Researcher: The target is a DJ-1/PfpI family protein from Campylobacterales, possibly one domain of the full sequence.
Target: MARVCVPLAKGFEEIEAVSLIDVMRRGGIDVVVAGVNEELVTGANGITLKADTDIKYVIADDLDMIVLPGGWDGTYALAENPTVQQLLKEMQAKEKIVGAICAAP
Starting nanobody, numbered straight along the chain: EVQLVESGGGLVQPGGSLRLSCTASGMSAIMFVMGWYRQAPGNQRELAATILNGGITNYADSVKGRFTISRDKNTVYLQMNSLKPEDTAVYYCHLDSLGRGFSVSEYWGQGTQVTVSS

Folding the sequences together gives this model.
């Protein structure tokens, strides 16, 4: 059961996403990296990461937290995705942690 | 500079309890994971329990149900109940931090001895 979800969409900021995932995994936190309709997700600077799963398979009940990585294009794509929006609403309704790590809005 | 100050170790009989604490001073991070790793003689250092600054916890299978990690600001506590001889180890406070520039930094405490023996 994944406890933290980090969703990735095309255009994500690689340094921010990888650093988030790395710090949590170093501490033994179970992190699932979920692609938005892509198994291989290419970031803003051309680095491609293989997601652990697709966002459509992520269930709020399995999570304690969802953390959106920074980056304007990547954050916008996540915020506009209906599946991501629904998951965020369910997380909030269940009073689970929703975070955004962003050097910019 | 970040410093980790540990306390609470000691000698206890099997079935007993101890509470460890660790305070991180000088830390400035947007995300961090703190906790405890332990190292018994002849073994590699292993994760015992960690906590993300948002409250999410993780435990090694060998301590689940007996150990509880908690956090109050920059201090983490490890409540160790139903202690067994196999819990005997040096317990190291550990911090992984993510700074505003997305740099990852790792810090270790000095270690505190926990001995569980008759």
């Amino acid at each position: 059961m994944a406890r933290v979800c980090v969703p990735l969409a095309k255009g994500f900021e690689e340094i921010e996403a990888v650093s988030l995932i790395d710090v949590m995994r170093r501490g033994g936190i179970d992190v699932v990296v979920a692609g938005v309709n892509e198994e291989l997700v290419t970031g803003a600077n051309g680095i491609t990461l293989k997601a652990d799963t697709d966002i459509k398979y992520v269930i709020a009940d399995d999570l304690d937290m969802i953390v959106l990585p920074g980056g304007w294009d990547g954050t916008y794509a996540l915020a506009e995705n209906p599946t991501v929006q629904q998951l965020l609403k369910e997380m909030q309704a269940k009073e689970k942690i929703v975070g955004a790590i962003c050097a910019a809005p | 500079e970040v410093q980790l100050v540990e306390s609470g170790g000691g000698l206890v009989q099997p079935g007993g309890s101890l509470r460890l604490s660790c305070t991180a001073s000088g830390m400035s991070a947007i995300m961090f994971v703190m906790g405890w790793y332990r190292q018994a003689p002849g073994n590699q250092r292993e994760l015992a329990a960690t906590i993300l600054n948002g409250g999410i916890t993780n435990y090694a299978d060998s301590v689940k149900g007996r150990f509880t990690i908690s956090r109050d600001k920059n201090t983490v506590y490890l409540q160790m109940n139903s202690l067994k001889p196999e819990d005997t180890a040096v317990y190291y406070c550990h911090l992984d931090s993510l700074g505003r520039g997305f740099s990852v930094s790792e810090y270790w405490g000095q270690g505190t001895q926990v001995t569980v023996s008759s």
Everything we say about structure or binding is a computed prediction of interface quality, and no experiment stands behind it. First swap: S97Q, in CDR3. Is binding impaired by it?

Modeller: Yes, it is predicted to be impaired. In the parent sequence, S97 is a small side chain that only grazes the target's V23, on a helix. The model finds no reliable placement for the mutant, so Q97's own contacts can't be read. A plausible reason is size: glutamine is bulkier than serine, and this spot may have little room for it. The parent sequence stays as it is.

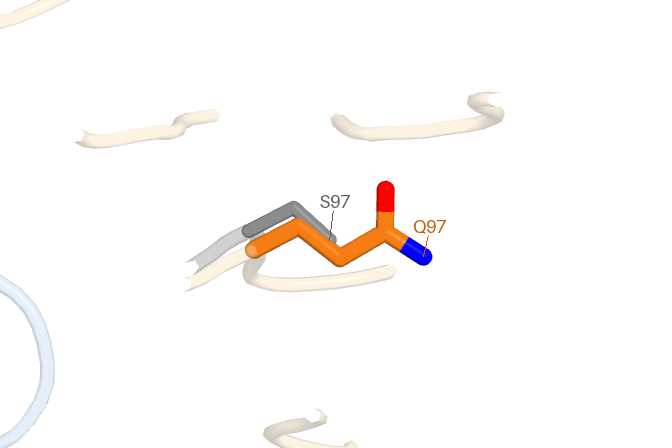
S97Q in close-up, with the old side chain in gray and the new one in orange; target residues would be blue, but none is close enough to be drawn. Each close-up shows one of several predicted models, with close polar atoms joined by dashes; a bond that most other predictions lack is treated as absent in the text.

Researcher: Next is N58S, in CDR2. Does it make this binder stickier to the target?

Modeller: No, it is predicted to be far less sticky. The side chain of N58 hydrogen-bonds to the backbone of the target's G28, in a loop, and also rests against that glycine. With S58 the model no longer gives a dependable pose, so we can't say which contacts survive. Serine is still polar but shorter, so my inference is that it reaches the G28 backbone less well. N58 stays.

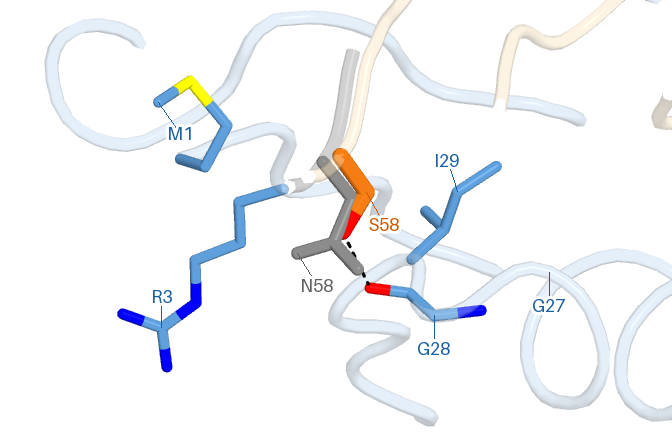
N58S in close-up, near M1, R3, G27, G28 and I29 of the target.

Researcher: What about a long side chain at the same place? Would the N58R variant be preferred over the parent sequence for engaging the target?

Modeller: No, the parent sequence is predicted to bind far better. The starting point is the same: N58 bonded to the backbone of G28 and resting on it. Again the mutant has no trustworthy pose. Arginine can form hydrogen bonds, but it is much longer than asparagine and carries a positive charge, so it probably can't take over N58's compact role beside G28. The parent sequence is unchanged.

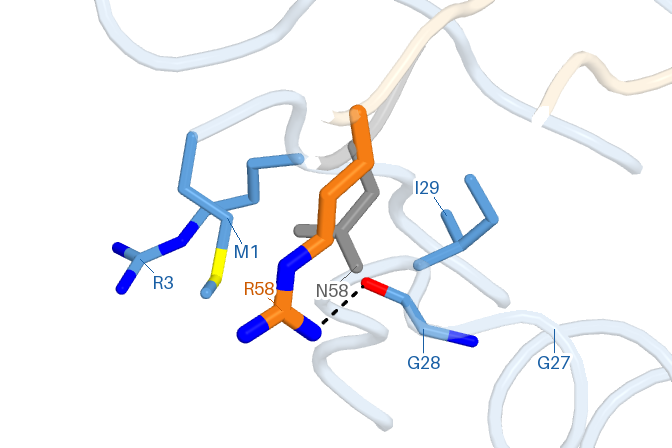
N58R in close-up, near M1, R3, G27, G28 and I29 of the target.

Researcher: Back to CDR3, with S97R. How should that mutant be ranked against the parent sequence in binding the target?

Modeller: Far below it, by prediction. S97 makes only slight contact with V23, so little is lost in direct touch. The trouble seems to lie in what arrives, though the model can't place R97 with confidence. Arginine, like glutamine, is much larger than serine, which fits the idea of a cramped position. Its charge may add to the cost, but the contacts can't confirm that. S97 remains.

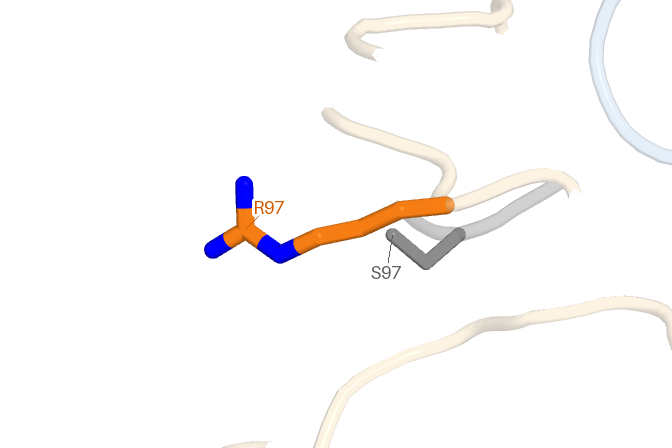
S97R in close-up, the variant laid onto the earlier design's pose, with no target residue close enough to be drawn.

Researcher: I56 is in CDR2. Is binding impaired by I56D?

Modeller: Yes, badly, according to the prediction. I56 packs against the target's D64, in a loop, and M65, on a strand. The mutant's pose is too uncertain to show what D56 touches. The likely problem is that a short, charged side chain replaces a hydrophobic one and can't give M65 the same greasy contact. The parent sequence keeps I56.

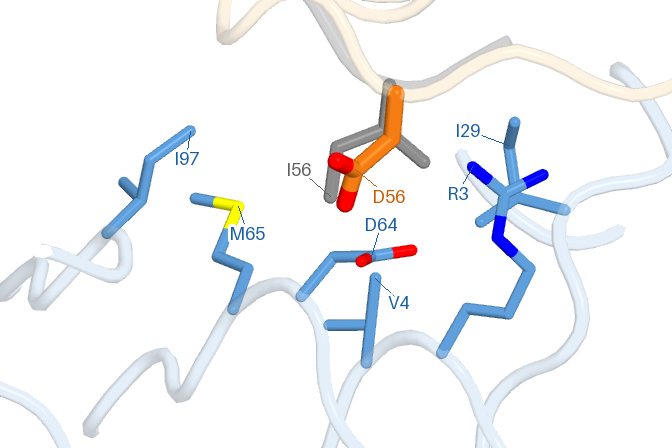
I56D in close-up, the variant laid onto the earlier design's pose, near R3, V4, I29, D64, M65 and I97 of the target.

Researcher: Then N58Q, which keeps the amide group and lengthens the side chain. Does it make the binder stickier to the target?

Modeller: No, far less sticky, as predicted. N58 holds the backbone of G28 through its side chain, and the model has no settled pose for Q58 in its place. Since glutamine carries the same amide as asparagine, chemistry alone doesn't seem to be enough. Length probably matters too: serine is shorter, glutamine and arginine are longer, and all three fare much worse. N58 stays.

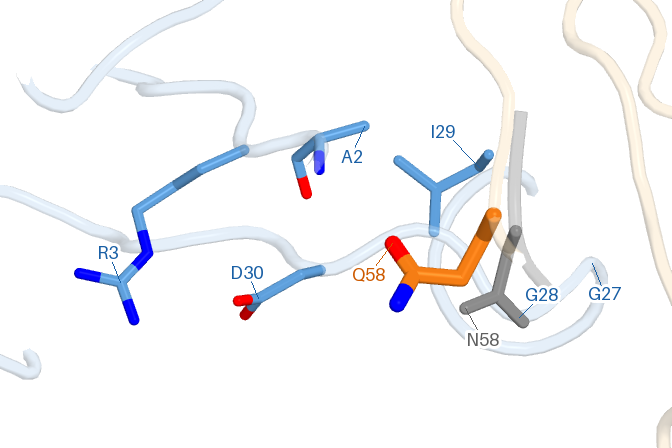
N58Q in close-up, near A2, R3, G27, G28, I29 and D30 of the target.

Researcher: D96 is in CDR3. Would the D96V variant be preferred over the parent sequence for engaging the target?

Modeller: Yes, it is predicted to bind better. D96 packs on the target's R26 and forms a salt bridge with it. V96 gives up that salt bridge, keeps touching R26 and adds contact with V23. My inference is that hydrophobic contact with V23 is worth more here than the charge pair. Nearby contacts shift as well: M31 now reaches V23, T50 rests on G28, and V104 trades R26 for S19, while N58 loses its packing on G28. D96V is carried forward, so the parent sequence now has V96.

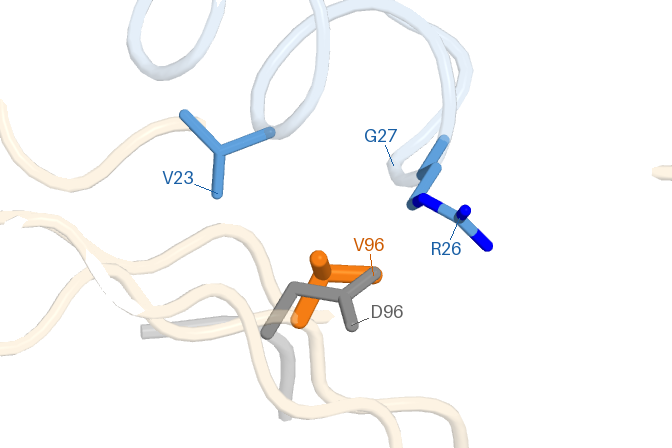
D96V in close-up, near V23, R26 and G27 of the target.

Researcher: With V96 in place, take V104Y, also in CDR3. How should it be ranked against the parent sequence in binding the target?

Modeller: Far below, by prediction. V104 packs on S19 and V23, along a helix of the target. Y104 turns to R26 instead, packing on it and forming a hydrogen bond. That new bond comes with losses: F102 no longer makes its backbone hydrogen bond to S19, E106 loses its salt bridge with R26, and T50 loses its packing on G28. Tyrosine is probably too large to sit where valine does. V104 is kept.

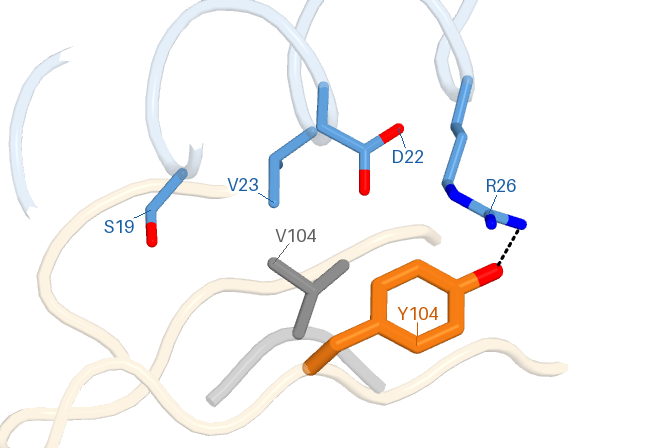
V104Y in close-up, near S19, D22, V23 and R26 of the target.

Researcher: Is binding impaired by F102G, in the same loop?

Modeller: Yes, the prediction has it impaired. The ring of F102 packs on I15, E16, S19 and I101, and its backbone hydrogen-bonds to S19. G102 keeps that backbone bond, but all the side-chain packing is gone. So the loss most likely reflects the missing aromatic ring, which glycine has no side chain to replace. F102 stays in the parent sequence.

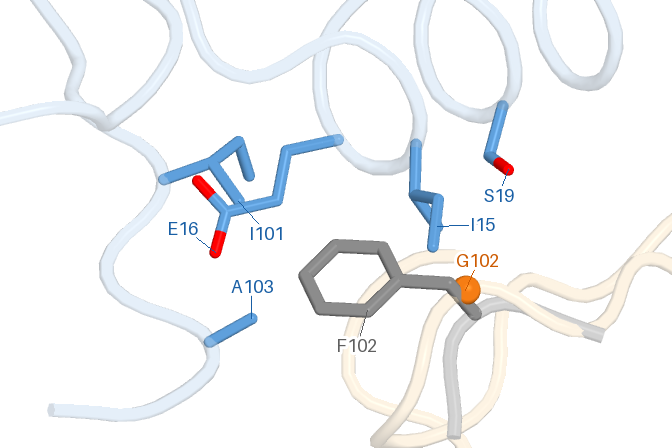
F102G in close-up, near I15, E16, S19, I101 and A103 of the target.

Researcher: Returning to CDR2, does I56R make this binder stickier to the target?

Modeller: No, it is expected to be far less sticky. In the current parent sequence I56 packs on D64, M65 and I97. The mutant lacks a pose we can rely on, so any contact between R56 and D64 is unknown. An opposite charge near D64 might sound helpful, yet arginine does no better than aspartate did. What the two share is a charge in place of a hydrophobic side chain beside M65 and I97. I56 remains.

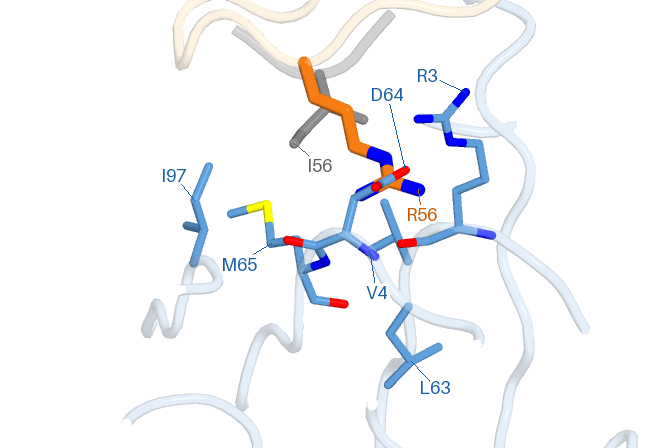
I56R in close-up, the variant laid onto the earlier design's pose, near R3, V4, L63, D64, M65 and I97 of the target.

Researcher: Would the V104L variant, a gentler change than tyrosine, be preferred over the parent sequence for engaging the target?

Modeller: No, the parent sequence is predicted to bind better. V104 sits on S19 and V23. L104 still packs on V23 but leaves S19 for D22 and R26, and the backbone hydrogen bond from F102 to S19 disappears, as it does with tyrosine. Leucine is just as hydrophobic in character, so its extra size is the likelier cause. V104 is retained.

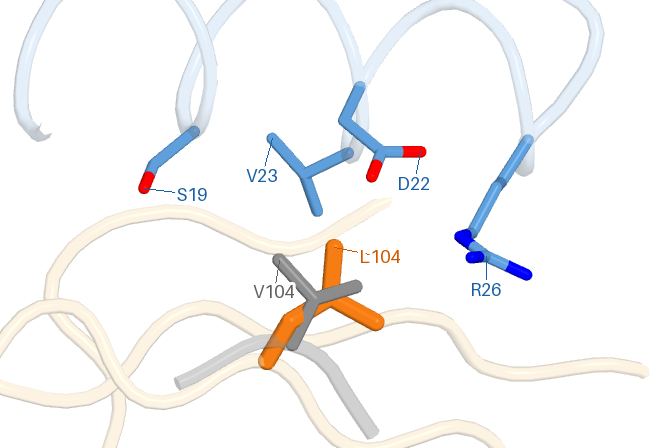
V104L in close-up, near S19, D22, V23 and R26 of the target.

Researcher: H94 is at the start of CDR3. How should H94T be ranked against the parent sequence in binding the target?

Modeller: Below it, by prediction. H94 has only light contact with R26 and G27, and T94 has no lasting contact with the target at all. Elsewhere, M31 gains packing on M24. Threonine is smaller and lacks the aromatic ring, which may explain the lost touch. Still, so slight a contact doesn't fully account for the result. H94 stays.

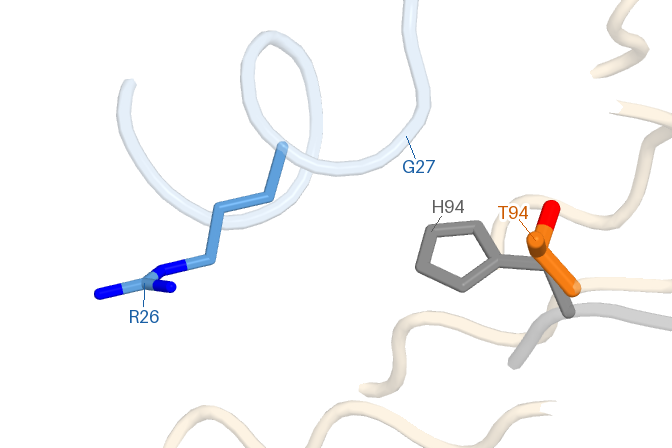
H94T in close-up, near R26 and G27 of the target.

Researcher: G54 is in CDR2. Is binding impaired by G54A?

Modeller: Not at all; it is predicted to be enhanced. G54 only brushes I97, on a strand of the target. A54 packs on M65, and M31 picks up contact with M24. The added methyl group is small and hydrophobic, which probably suits the side of M65. G54A is carried forward, so the parent sequence now has V96 and A54.

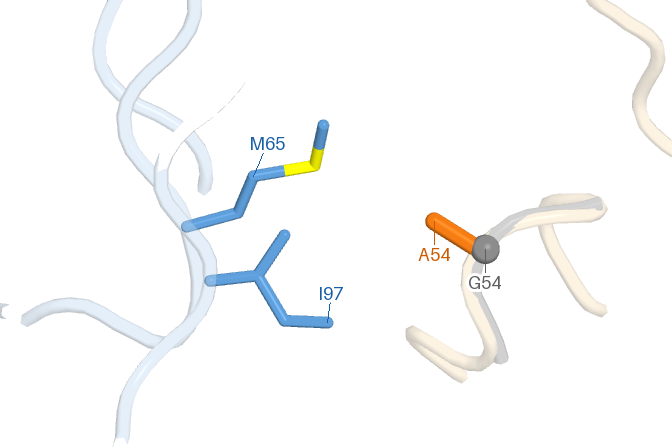
G54A in close-up, near M65 and I97 of the target.

Researcher: On that background, does V33T, in CDR1, make this binder stickier to the target?

Modeller: No, it is predicted to be about equally sticky. V33 packs on G27 and I29. T33 keeps G27 but loses I29, and L52 loses its contact with M65. Threonine is close to valine in size, which may be why the swap is tolerated, though the contacts alone would suggest a small loss. With no predicted gain, V33 is kept.

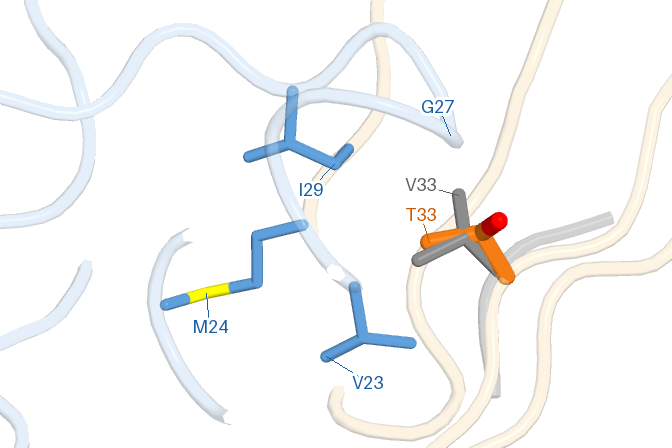
V33T in close-up, near V23, M24, G27 and I29 of the target.

Researcher: Would the I56V variant be preferred over the parent sequence for engaging the target?

Modeller: Yes, it is predicted to bind better. I56 packs on D64, M65 and I97. V56 gives up I97, keeps D64 and M65, and adds V4 and I29. Valine stays hydrophobic while being slightly smaller, and that probably lets it settle among these residues. I56V is carried forward, and the parent sequence now has V96, A54 and V56.

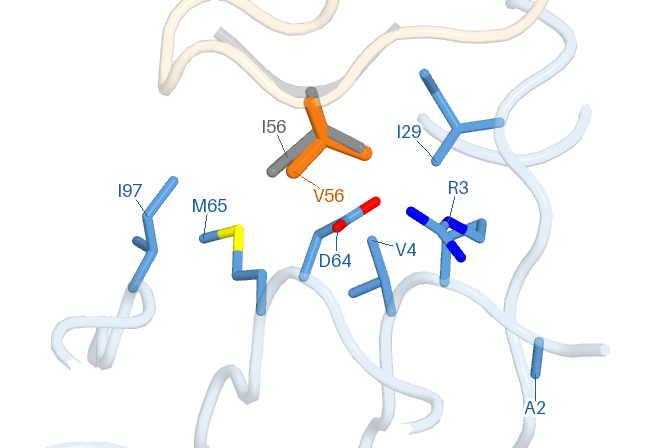
I56V in close-up, near A2, R3, V4, I29, D64, M65 and I97 of the target.

Researcher: And L98S, in CDR3: how should it be ranked against the parent sequence in binding the target?

Modeller: Far below, by prediction. L98 packs on S19 and V23, whereas S98 only skims them. Contacts further away thin out too: V56 loses I29 and F102 loses I101. Serine is short and polar, so it likely can't supply the hydrophobic cover that leucine gives V23. L98 stays.

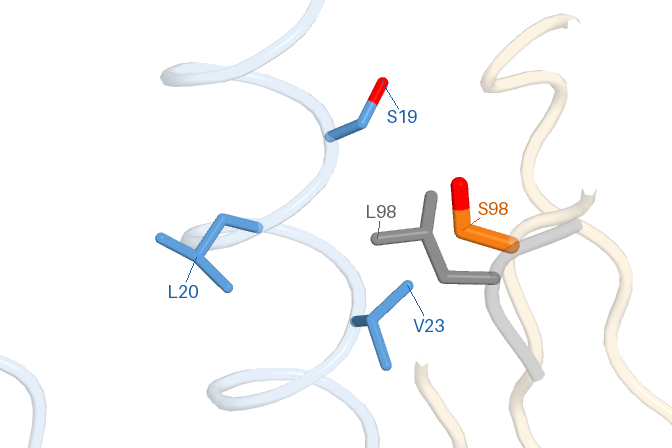
L98S in close-up, near S19, L20 and V23 of the target.

Researcher: So which design is the best overall?

Modeller: The parent sequence as it now stands, D96V+G54A+I56V, which is predicted to be far better than the starting nanobody, with a confidently modelled interface.
Final design: EVQLVESGGGLVQPGGSLRLSCTASGMSAIMFVMGWYRQAPGNQRELAATILNAGVTNYADSVKGRFTISRDKNTVYLQMNSLKPEDTAVYYCHLVSLGRGFSVSEYWGQGTQVTVSS

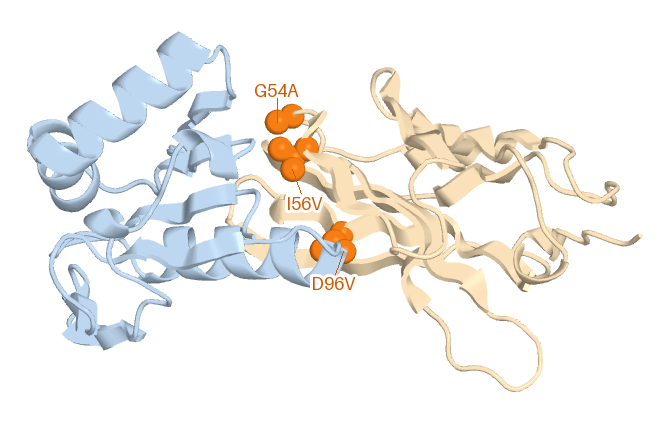
The whole final complex, with the target in pale blue, the binder in pale orange, and the side chains that differ from the start as orange spheres.

Researcher: What does this target want from a binder?

Modeller: The predictions favor a mostly hydrophobic surface with a few well-placed polar contacts. In CDR3, position 98 needs a greasy side chain such as leucine over S19 and V23, and position 102 needs the phenylalanine ring, which reaches I15, E16, S19, I101 and A103. Position 104 favors valine; leucine and tyrosine both do worse. At 96, valine beats aspartate, so a salt bridge to R26 isn't essential there, and in the final model E106 makes one instead.

In CDR2, position 56 wants a compact hydrophobic side chain against V4, I29, D64 and M65: valine is better than isoleucine, and either charge is very costly. Alanine at 54 adds useful contact with M65 and I97. Position 58 wants asparagine for its side-chain bond to the backbone of G28, and serine, glutamine and arginine are all poor stand-ins. In CDR1, position 33 accepts valine or threonine about equally.

The swaps to avoid are larger polar ones at S97, charges at 56, and anything that strips the hydrophobic cover from 98 or 102. H94 is best left alone too, though the reason is less clear. M31, T50, L52 and E106 also touch the target in the final model, but no swap tests them, so their importance remains open.